A phenylalanine on a loop stands out at this site on a bacterial family 8 glycosyl transferase, near a helix carrying leucines, valines and arginines. All structures and outcomes here are computed, and none comes from measurement.

Target sequence: MTLRQPSILAVMSIPPATNQAQGPAIHVQGLEKSYKELRVLRGVDFDVARGSIFALLGSNGAGKTTVVKILSTLLKADAGTASVNGFDVATQPADVRESISLTGQFAAVDEILSGRENLVLVARLRHLKNPGTIADDLLERFSLTEAGARKVSTYSGGMRRRLDIAMSLIGNPPVIFLDEPTTGLDPQARIEVWQAVKELAEGGTTVLLTTQYLDEAEQLADRIAILHEGRIIVNGTLAKLKQLLPPAKVEYVEKQPTLEDVFLTLVGAGGKDGDADKGSHDHKTTSNKK

Starting minibinder, 94 residues: MFFFFTEEQLESLKEVLKSLGGDSESISYEEFKSFVEKNGLDEEMLEVYELYRKSDDDDDGISFKQFARMFYIAGEKLFGNQEEFDEFLKRALN

Structure prediction before any mutation:
């Protein structure tokens, strides 16, 4: 297209950056993909709001990778439309690629370099100003400053994953795709990565993540779509999805007296207060879950 | 800012690296510099090569992962589109 290379005059006439009226960061409508007779995507629809975390939840083979490949312009859909940051993936693929970052391919960290060196390498190859400052800022954001001078080969899996995510931010892309961001990590490392992902969205970055883990989607996402056999079978906020389940089941646990209970009863100290043990669980009902 | 590879392009990149270093997969700075200059590639790749060499005690050159990563990160600025990258791969294998 002749409009592919805007002139200096055209660029200077364009209004400044985005406002809230631009619509979703990702818009997918009727997306289909088949390989010969194997129908992988059978009409997928969803939107991702700007600055939000959206989780595409499903088992392996449900079509999650195919969706990400189409949105990142690695694969053409057979039908439907998709846009990223306002750009159509089919007709404006270069603009889409400038708007996104994707973890997991060759963006992954190199273990023989330090954490800081990994970040500097990327900033230099992309010709960004002040690569060292960019690297130091990202190390701080992801709680890696003290580890920054050590080779990544000495990092825990969680630290490595946080550095992978930090690498994806170089260049300040408005949209980031995270493919299975905590797969293979122990529980404590998963929590650390979850905190890093939440900070991306608080900073204004739009995140689409794929996962097969219900707890990951629940912990991170503002909205969750369940992809099953090439179709979205559920899409909504966590609160709305919980309304589709039966009410919580109440369990009654019969409490056997301890020897201490017997002692207190016999010596008269317990004649007035019969339920002190029952009330201790009220501290455990936290409302921090989304 | 990404330059995503197809599987075919990755195989071609592996062949390019083999042609530079043979079966040893070790290439000298001079060989890498000649390759970068011959193909009009990004001079920052030379700085990244030196970074890898300084960080690797056994001095084995650069791995395929490291080689491909330079193209992944810088490819949009070097080639602009997938067809030009494919043409580069053909010339480099010639």
């Amino acid at each position: 297209m002749t409009l592919r290379q805007p002139s200096i005059l055209a660029v200077m006439s364009i209004p400044p950056a985005t406002n809230q009226a631009q619509g979703p960061a990702i818009h997918v409508q009727g997306l289909e993909k088949s390989y010969k007779e194997l129908r992988v995507l059978r009409g997928v629809d969803f939107d991702v709001a700007r600055g939000s975390i959206f989780a595409l939840l499903g088992s392996n083979g449900a079509g999650k990778t195919t969706v990400v490949k189409i949105l990142s312009t690695l694969l053409k859909a057979d039908a439907g439309t998709a846009s990223v940051n306002g750009f159509d993936v089919a007709t404006q693929p270069a603009d889409v690629r400038e708007s996104i970052s994707l973890t997991g391919q060759f963006a992954a960290v190199d273990e023989i370099l330090s954490g800081r060196e990994n970040l500097v390498l990327v900033a230099r190859l992309r010709h960004l100003k002040n690569p060292g400052t960019i690297a130091d800022d990202l190390l701080e954001r992801f709680s890696l400053t003290e580890a920054g001078a050590r080779k990544v080969s000495t990092y825990s899996g969680g630290m490595r994953r946080r550095l992978d995510i930090a690498m994806s931010l170089i260049g300040n892309p408005p949209v980031i795709f995270l493919d299975e961001p905590t797969t293979g990590l122990d529980p404590q490392a998963r929590i650390e990565v979850w905190q890093a992902v939440k900070e991306l969205a608080e900073g204004g970055t739009t995140v689409l993540l794929t996962t097969q883990y219900l707890d990951e989607a629940e912990q991170l996402a503002d909205r969750i779509a369940i992809l099953h056999e090439g179709r979205i079978i559920v899409n909504g906020t966590l609160a709305k999805l919980k309304q589709l389940l039966p009410p919580a089941k109440v369990e009654y646990v019969e409490k056997q007296p301890t020897l201490e209970d017997v002692f207190l009863t016999l010596v008269g100290a317990g004649g007035k207060d019969g339920d002190a043990d029952k009330g201790s669980h009220d501290h455990k009902t936290t409302s921090n879950k989304k | 800012m990404f330059f995503f590879f197809t599987e075919e392009q990755l195989e071609s990149l592996k062949e390019v690296l083999k042609s530079l270093g043979g079966d040893s997969e070790s290439i000298s700075y001079e060989e890498f510099k000649s390759f970068v200059e011959k193909n009009g590639l990004d001079e920052e790749m030379l700085e990244v090569y030196e970074l890898y060499r300084k960080s690797d005690d056994d001095d084995d050159g650069i791995s395929f992962k490291q080689f491909a990563r330079m193209f992944y990160i810088a490819g949009e600025k070097l080639f602009g589109n997938q067809e030009e990258f494919d043409e580069f791969l053909k010339r480099a294998l010639n």

That phenylalanine is the target's F106. Each trial changes the binder and is compared with the reference, the best design so far.

Trial 1 is F4K/E44S/D56E/Y72F. The binder's F4, in its opening loop, touches target L74. On helix 3, E44 forms a salt bridge with target R124 and touches H127, while D56 meets target I112. On helix 4, Y72 lies against target F106 and A107. If these changes were made, would binding suffer?

Prediction: Yes, severely. The binder shifts, K4 and F72 hold no lasting contact, E56 only grazes target I112, and S44 touches target L125 instead. Lost hydrophobic contact may contribute, but no single change can be blamed.

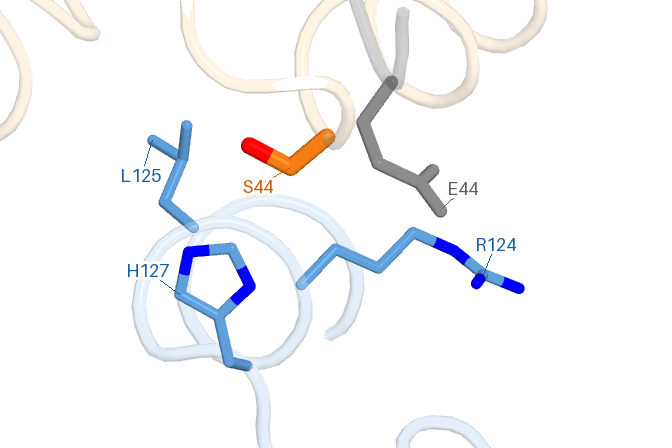
E44S beside target R124, L125 and H127, with the old side chain gray, the new one orange and target residues blue. Dashes in these pictures mark polar contacts in a single prediction; the discussion ignores those that don't recur across predictions.

Trial 2 is F2P, in the opening loop, where F2 brushes target R97, L102 and R126. Is it expected to increase affinity?

Prediction: No; little difference is expected. Proline makes no stable contact, suggesting that the ring's light touches count for little in this design. The reference stays.

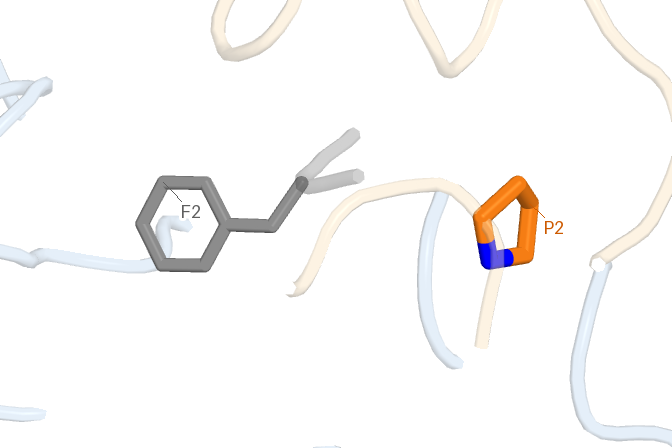
F2P, with the old binder laid onto the new pose.

Trial 3 is F4I/K77N/L78M/Q82D. Binder F4 touches target L74, and K77 on helix 4 rests against target R126 and H127. Neighbouring L78 and loop residue Q82 have no regular partner. Where does this variant stand against the reference?

Prediction: Ahead, and it becomes the reference. Binder I4 reaches both target L74 and R97, and N77 hydrogen-bonds to the backbone of target L125; M78 and D82 remain unengaged. Removing a positive charge beside an arginine may help, though the four effects cannot be separated.

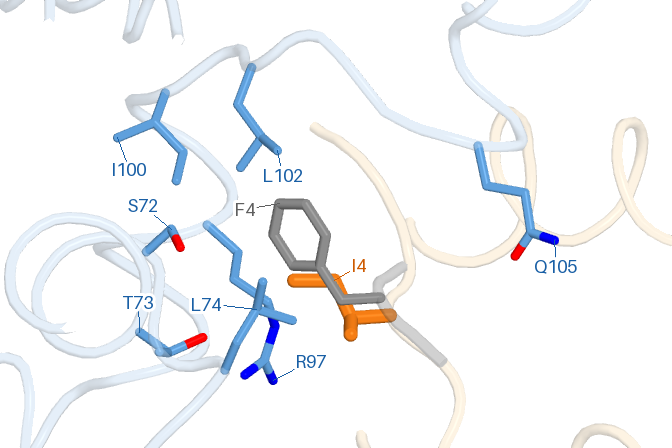
F4I among target residues including L74, R97 and L102.

Trial 4 is F3I/E76G. The binder's loop residue F3 has no lasting contact, while E76 on helix 4 presses against target E98, another negative side chain. Would binding suffer with these changes?

Prediction: No, it would improve, and both changes carry forward. Neither new residue holds the target, but binder M1 now lies against target A94 and R97 and makes a backbone hydrogen bond with E98. Relief of charge repulsion is a plausible reason, although F3I may contribute.

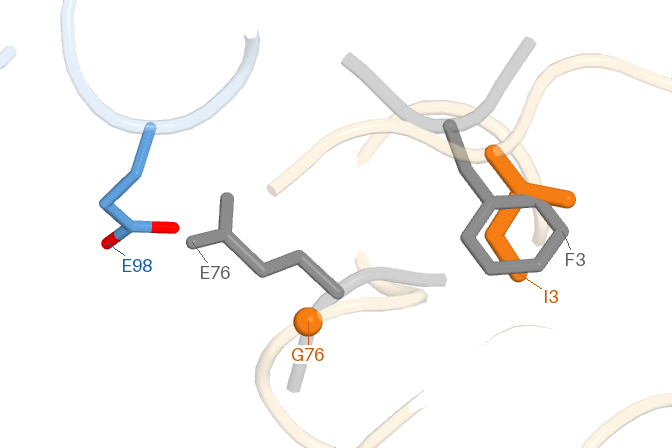
E76G and F3I, shown with target E98.

Trial 5 is M70L/Y72H, both on helix 4. Binder M70 grazes target L125. Binder Y72 covers target L102, T103, F106 and A107 and hydrogen-bonds to the T103 backbone. Should we expect higher affinity?

Prediction: No; a decrease is expected. Binder L70 keeps the faint contact, but H72 only skims target Q105 and F106. The smaller, more polar histidine probably covers this loop less well, though it is not tested alone.

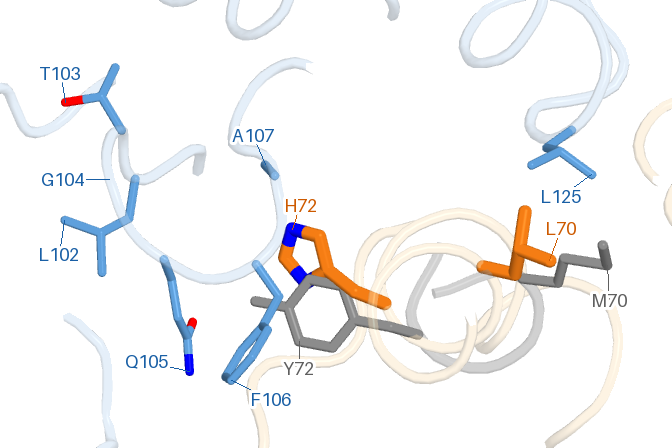
Y72H and M70L, with target L102 through A107 and L125.

Trial 6 is F2M/F5L, in the opening loop. Binder F2 now rests on target R97, I100 and L102, with a backbone hydrogen bond to R97, and binder F5 meets target F106. How does this variant compare with the reference?

Prediction: It falls behind. Binder M2 makes only glancing contacts, and L5 trades the ring contact for a backbone hydrogen bond with target Q105. Losing aromatic packing at either position could explain the result.

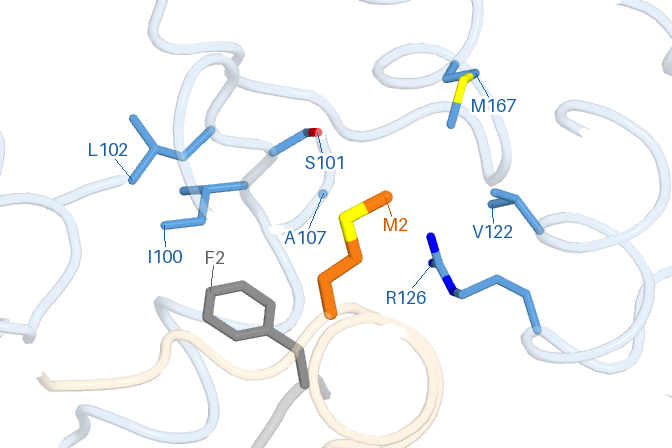
F2M near target residues including S101, V122, R126 and M167.

Trial 7 is F5L/E44Q. Binder F5 touches target F106, while E44 pairs with target R124 and leans on H127. If both were replaced, would binding suffer?

Prediction: Yes, greatly. Binder L5 again swaps target F106 for Q105, and uncharged Q44 only brushes target R124, L125 and H127. A second setback involving F5L suggests that the contact between rings matters, but the weakened contacts at position 44 may share responsibility.

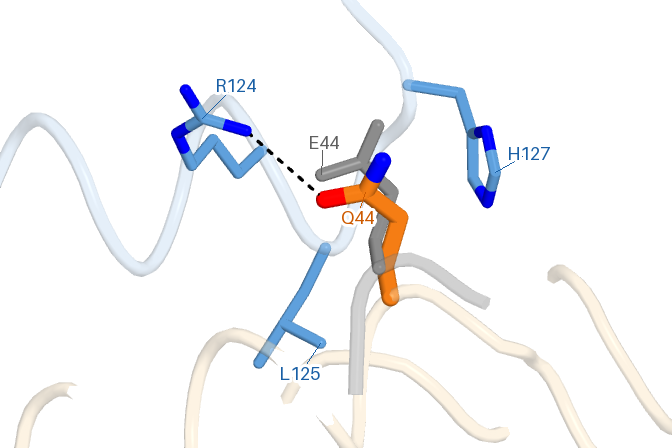
E44Q beside target R124, L125 and H127.

Trial 8 is A68E/I73R, on helix 4. Binder A68 touches target F106, and I73 nestles among target L102, V122, L125 and R126. Is this pair expected to raise affinity?

Prediction: No; a large decrease is expected. The binder moves, leaving E68 without a partner and R73 against target A108 and D110. Charged side chains probably suit these largely hydrophobic surroundings poorly.

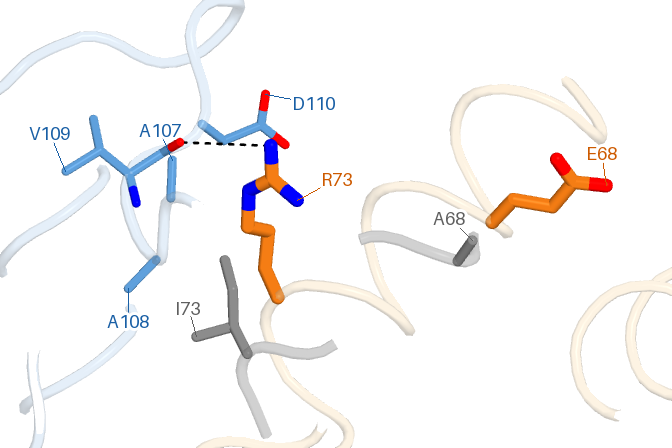
I73R and A68E near target A107 through D110, with the old binder laid onto the new pose.

Trial 9 is A68Y/N77W, on the same helix. Binder A68 sits against target F106, and N77 bonds to the backbone of target L125. Where does this variant stand?

Prediction: Far behind the reference. The binder repositions; W77 touches target V122, L125 and R126 without the hydrogen bond, and Y68 finds no stable contact. One or both rings may be too bulky for the original fit.

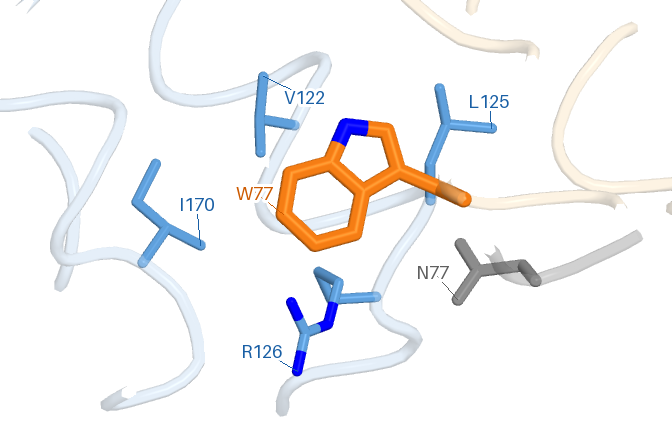
N77W with target V122, L125, R126 and I170, the old binder overlaid on the new pose.

Trial 10 is E47M/Y52Q, on helix 3. Binder E47 touches target R124, while Y52 hydrogen-bonds to target D110 and lies against I112, L113 and L121. Would these changes harm binding?

Prediction: Yes, binding would suffer. Binder M47 still touches target R124, but Q52 keeps none of tyrosine's contacts. That loss seems the likelier cause, although removing a negative charge near arginine could also matter.

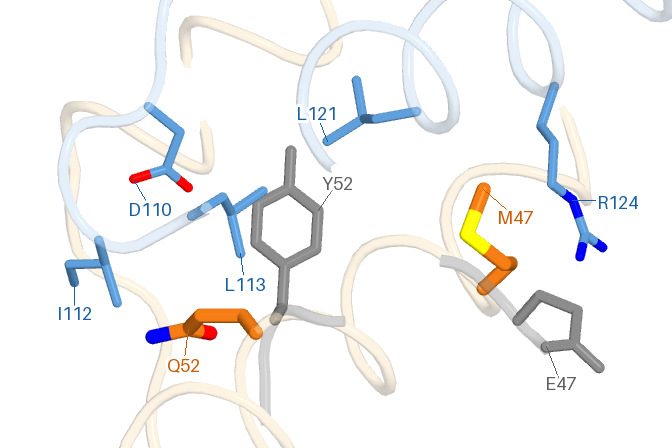
Y52Q and E47M with target D110, I112, L113, L121 and R124.

Trial 11 is L51F, on helix 3, where leucine meets target E117 and L121. Is an increase in affinity expected?

Prediction: No; a large drop is expected. Binder F51 keeps both partners and adds target V120, while the binder's M1 and F2 lose contacts elsewhere. The local contacts do not explain the drop; perhaps the rigid ring disturbs how the binder sits.

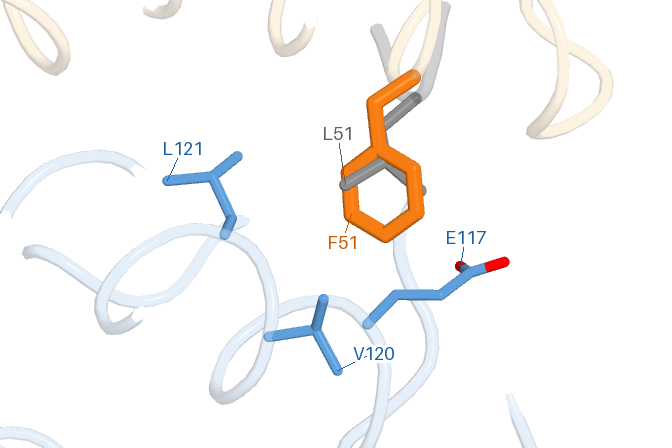
L51F beside target E117, V120 and L121.

Trial 12 is L51M, replacing that same leucine against target E117 and L121. Where does this variant stand relative to the reference?

Prediction: Ahead, and it becomes the reference. Binder M51 also adds target V120, but this time M1 and F2 keep their contacts and gain others. Since methionine and phenylalanine reach the same residues, the advantage probably lies in a flexible, unbranched chain that adapts to the surface.

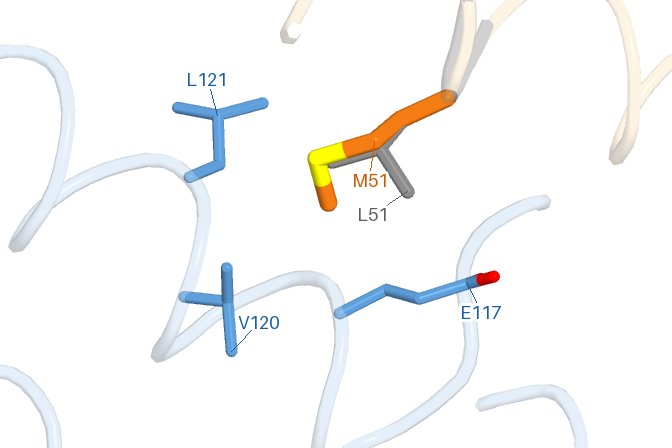
L51M beside target E117, V120 and L121.

Trial 13 is Y52I. The binder's tyrosine hydrogen-bonds to target D110 and rests against it, L113 and L121. Would binding suffer with isoleucine there?

Prediction: Yes, it would. Binder I52 only grazes target D110, I112 and L113, and M51 loses target V120. Hydrophobicity alone appears insufficient: both isoleucine and the earlier glutamine lack tyrosine's long ring tipped with a hydroxyl.

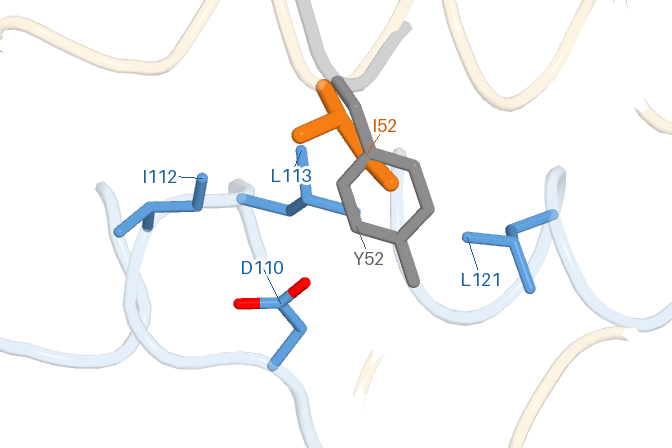
Y52I with target D110, I112, L113 and L121.

Trial 14 is Q66H, on helix 4, where glutamine lightly brushes target D110 and I112. Is it expected to strengthen binding?

Prediction: No; about the same affinity is expected, and the reference stays. Binder H66 hydrogen-bonds to target D110 and settles against I112. The new bond may merely repay the cost of displacing water from polar groups.

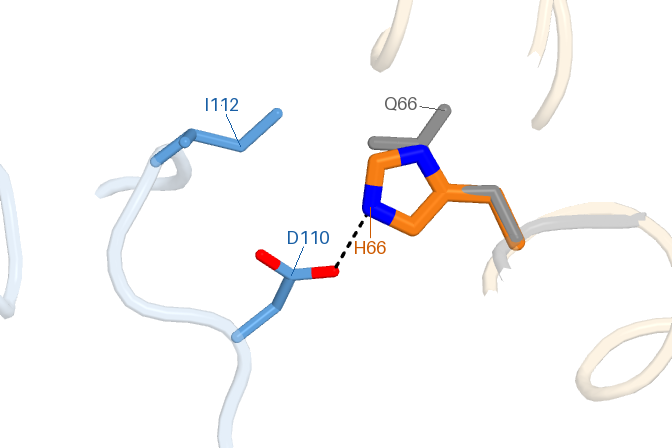
Q66H beside target D110 and I112.

Trial 15 is E44N, on helix 3. The glutamate forms a salt bridge with target R124 and touches H127. How does this variant stand against the reference?

Prediction: Level with it, so the change is not kept. Binder N44 hydrogen-bonds to target H127 and the R124 backbone, while binder E47 takes up a salt bridge with R124. These replacements seem to compensate, so position 44 need not be charged.

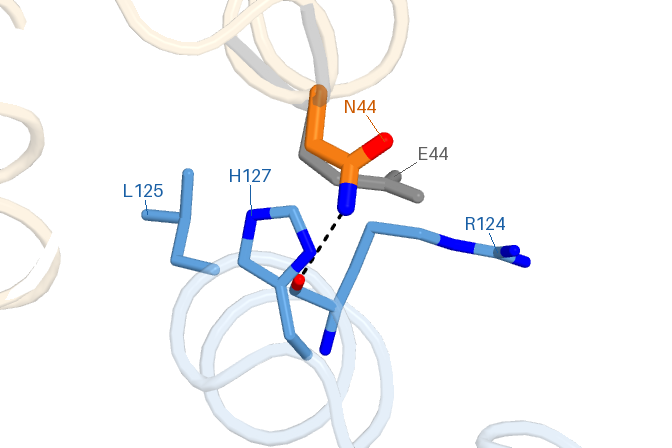
E44N beside target R124, L125 and H127.

The best design comes from trial 12. It carries F3I/F4I/L51M/E76G/K77N/L78M/Q82D and is predicted to bind far better than the start, with a confidently modelled interface.

Final sequence: MFIIFTEEQLESLKEVLKSLGGDSESISYEEFKSFVEKNGLDEEMLEVYEMYRKSDDDDDGISFKQFARMFYIAGGNMFGNDEEFDEFLKRALN

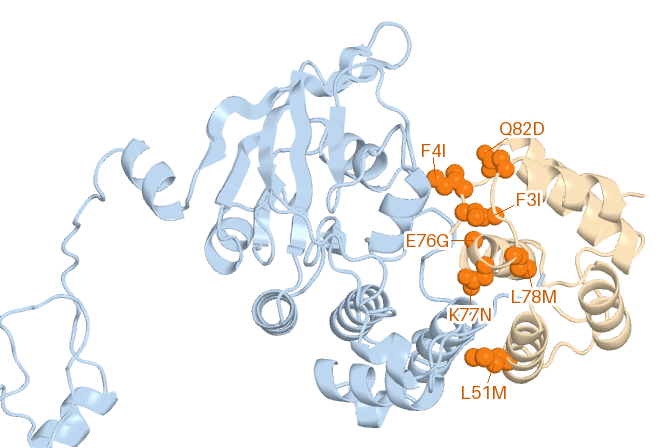
The final complex, with the target pale blue, the binder pale orange and side chains that differ from the start as orange spheres.

The predictions favor a binder that surrounds target F106 with aromatic rings at positions 5 and 72 and a small alanine at 68, while binder R69 hydrogen-bonds to that loop's backbone. Against the target's helix, they favor hydrophobic V48 and I73, flexible methionine at 51, and tyrosine at 52, which also reaches target D110. At the polar edge, glutamate or asparagine serves at 44, and the best design has asparagine at 77 and an opening loop lying along target L74 and R97.

The predictions disfavor phenylalanine at 51 and giving up tyrosine at 52. Less certainly, because those changes come in combinations, they argue against charge at 68 or 73, large rings at 68 or 77, and an acidic side chain at 76 facing target E98.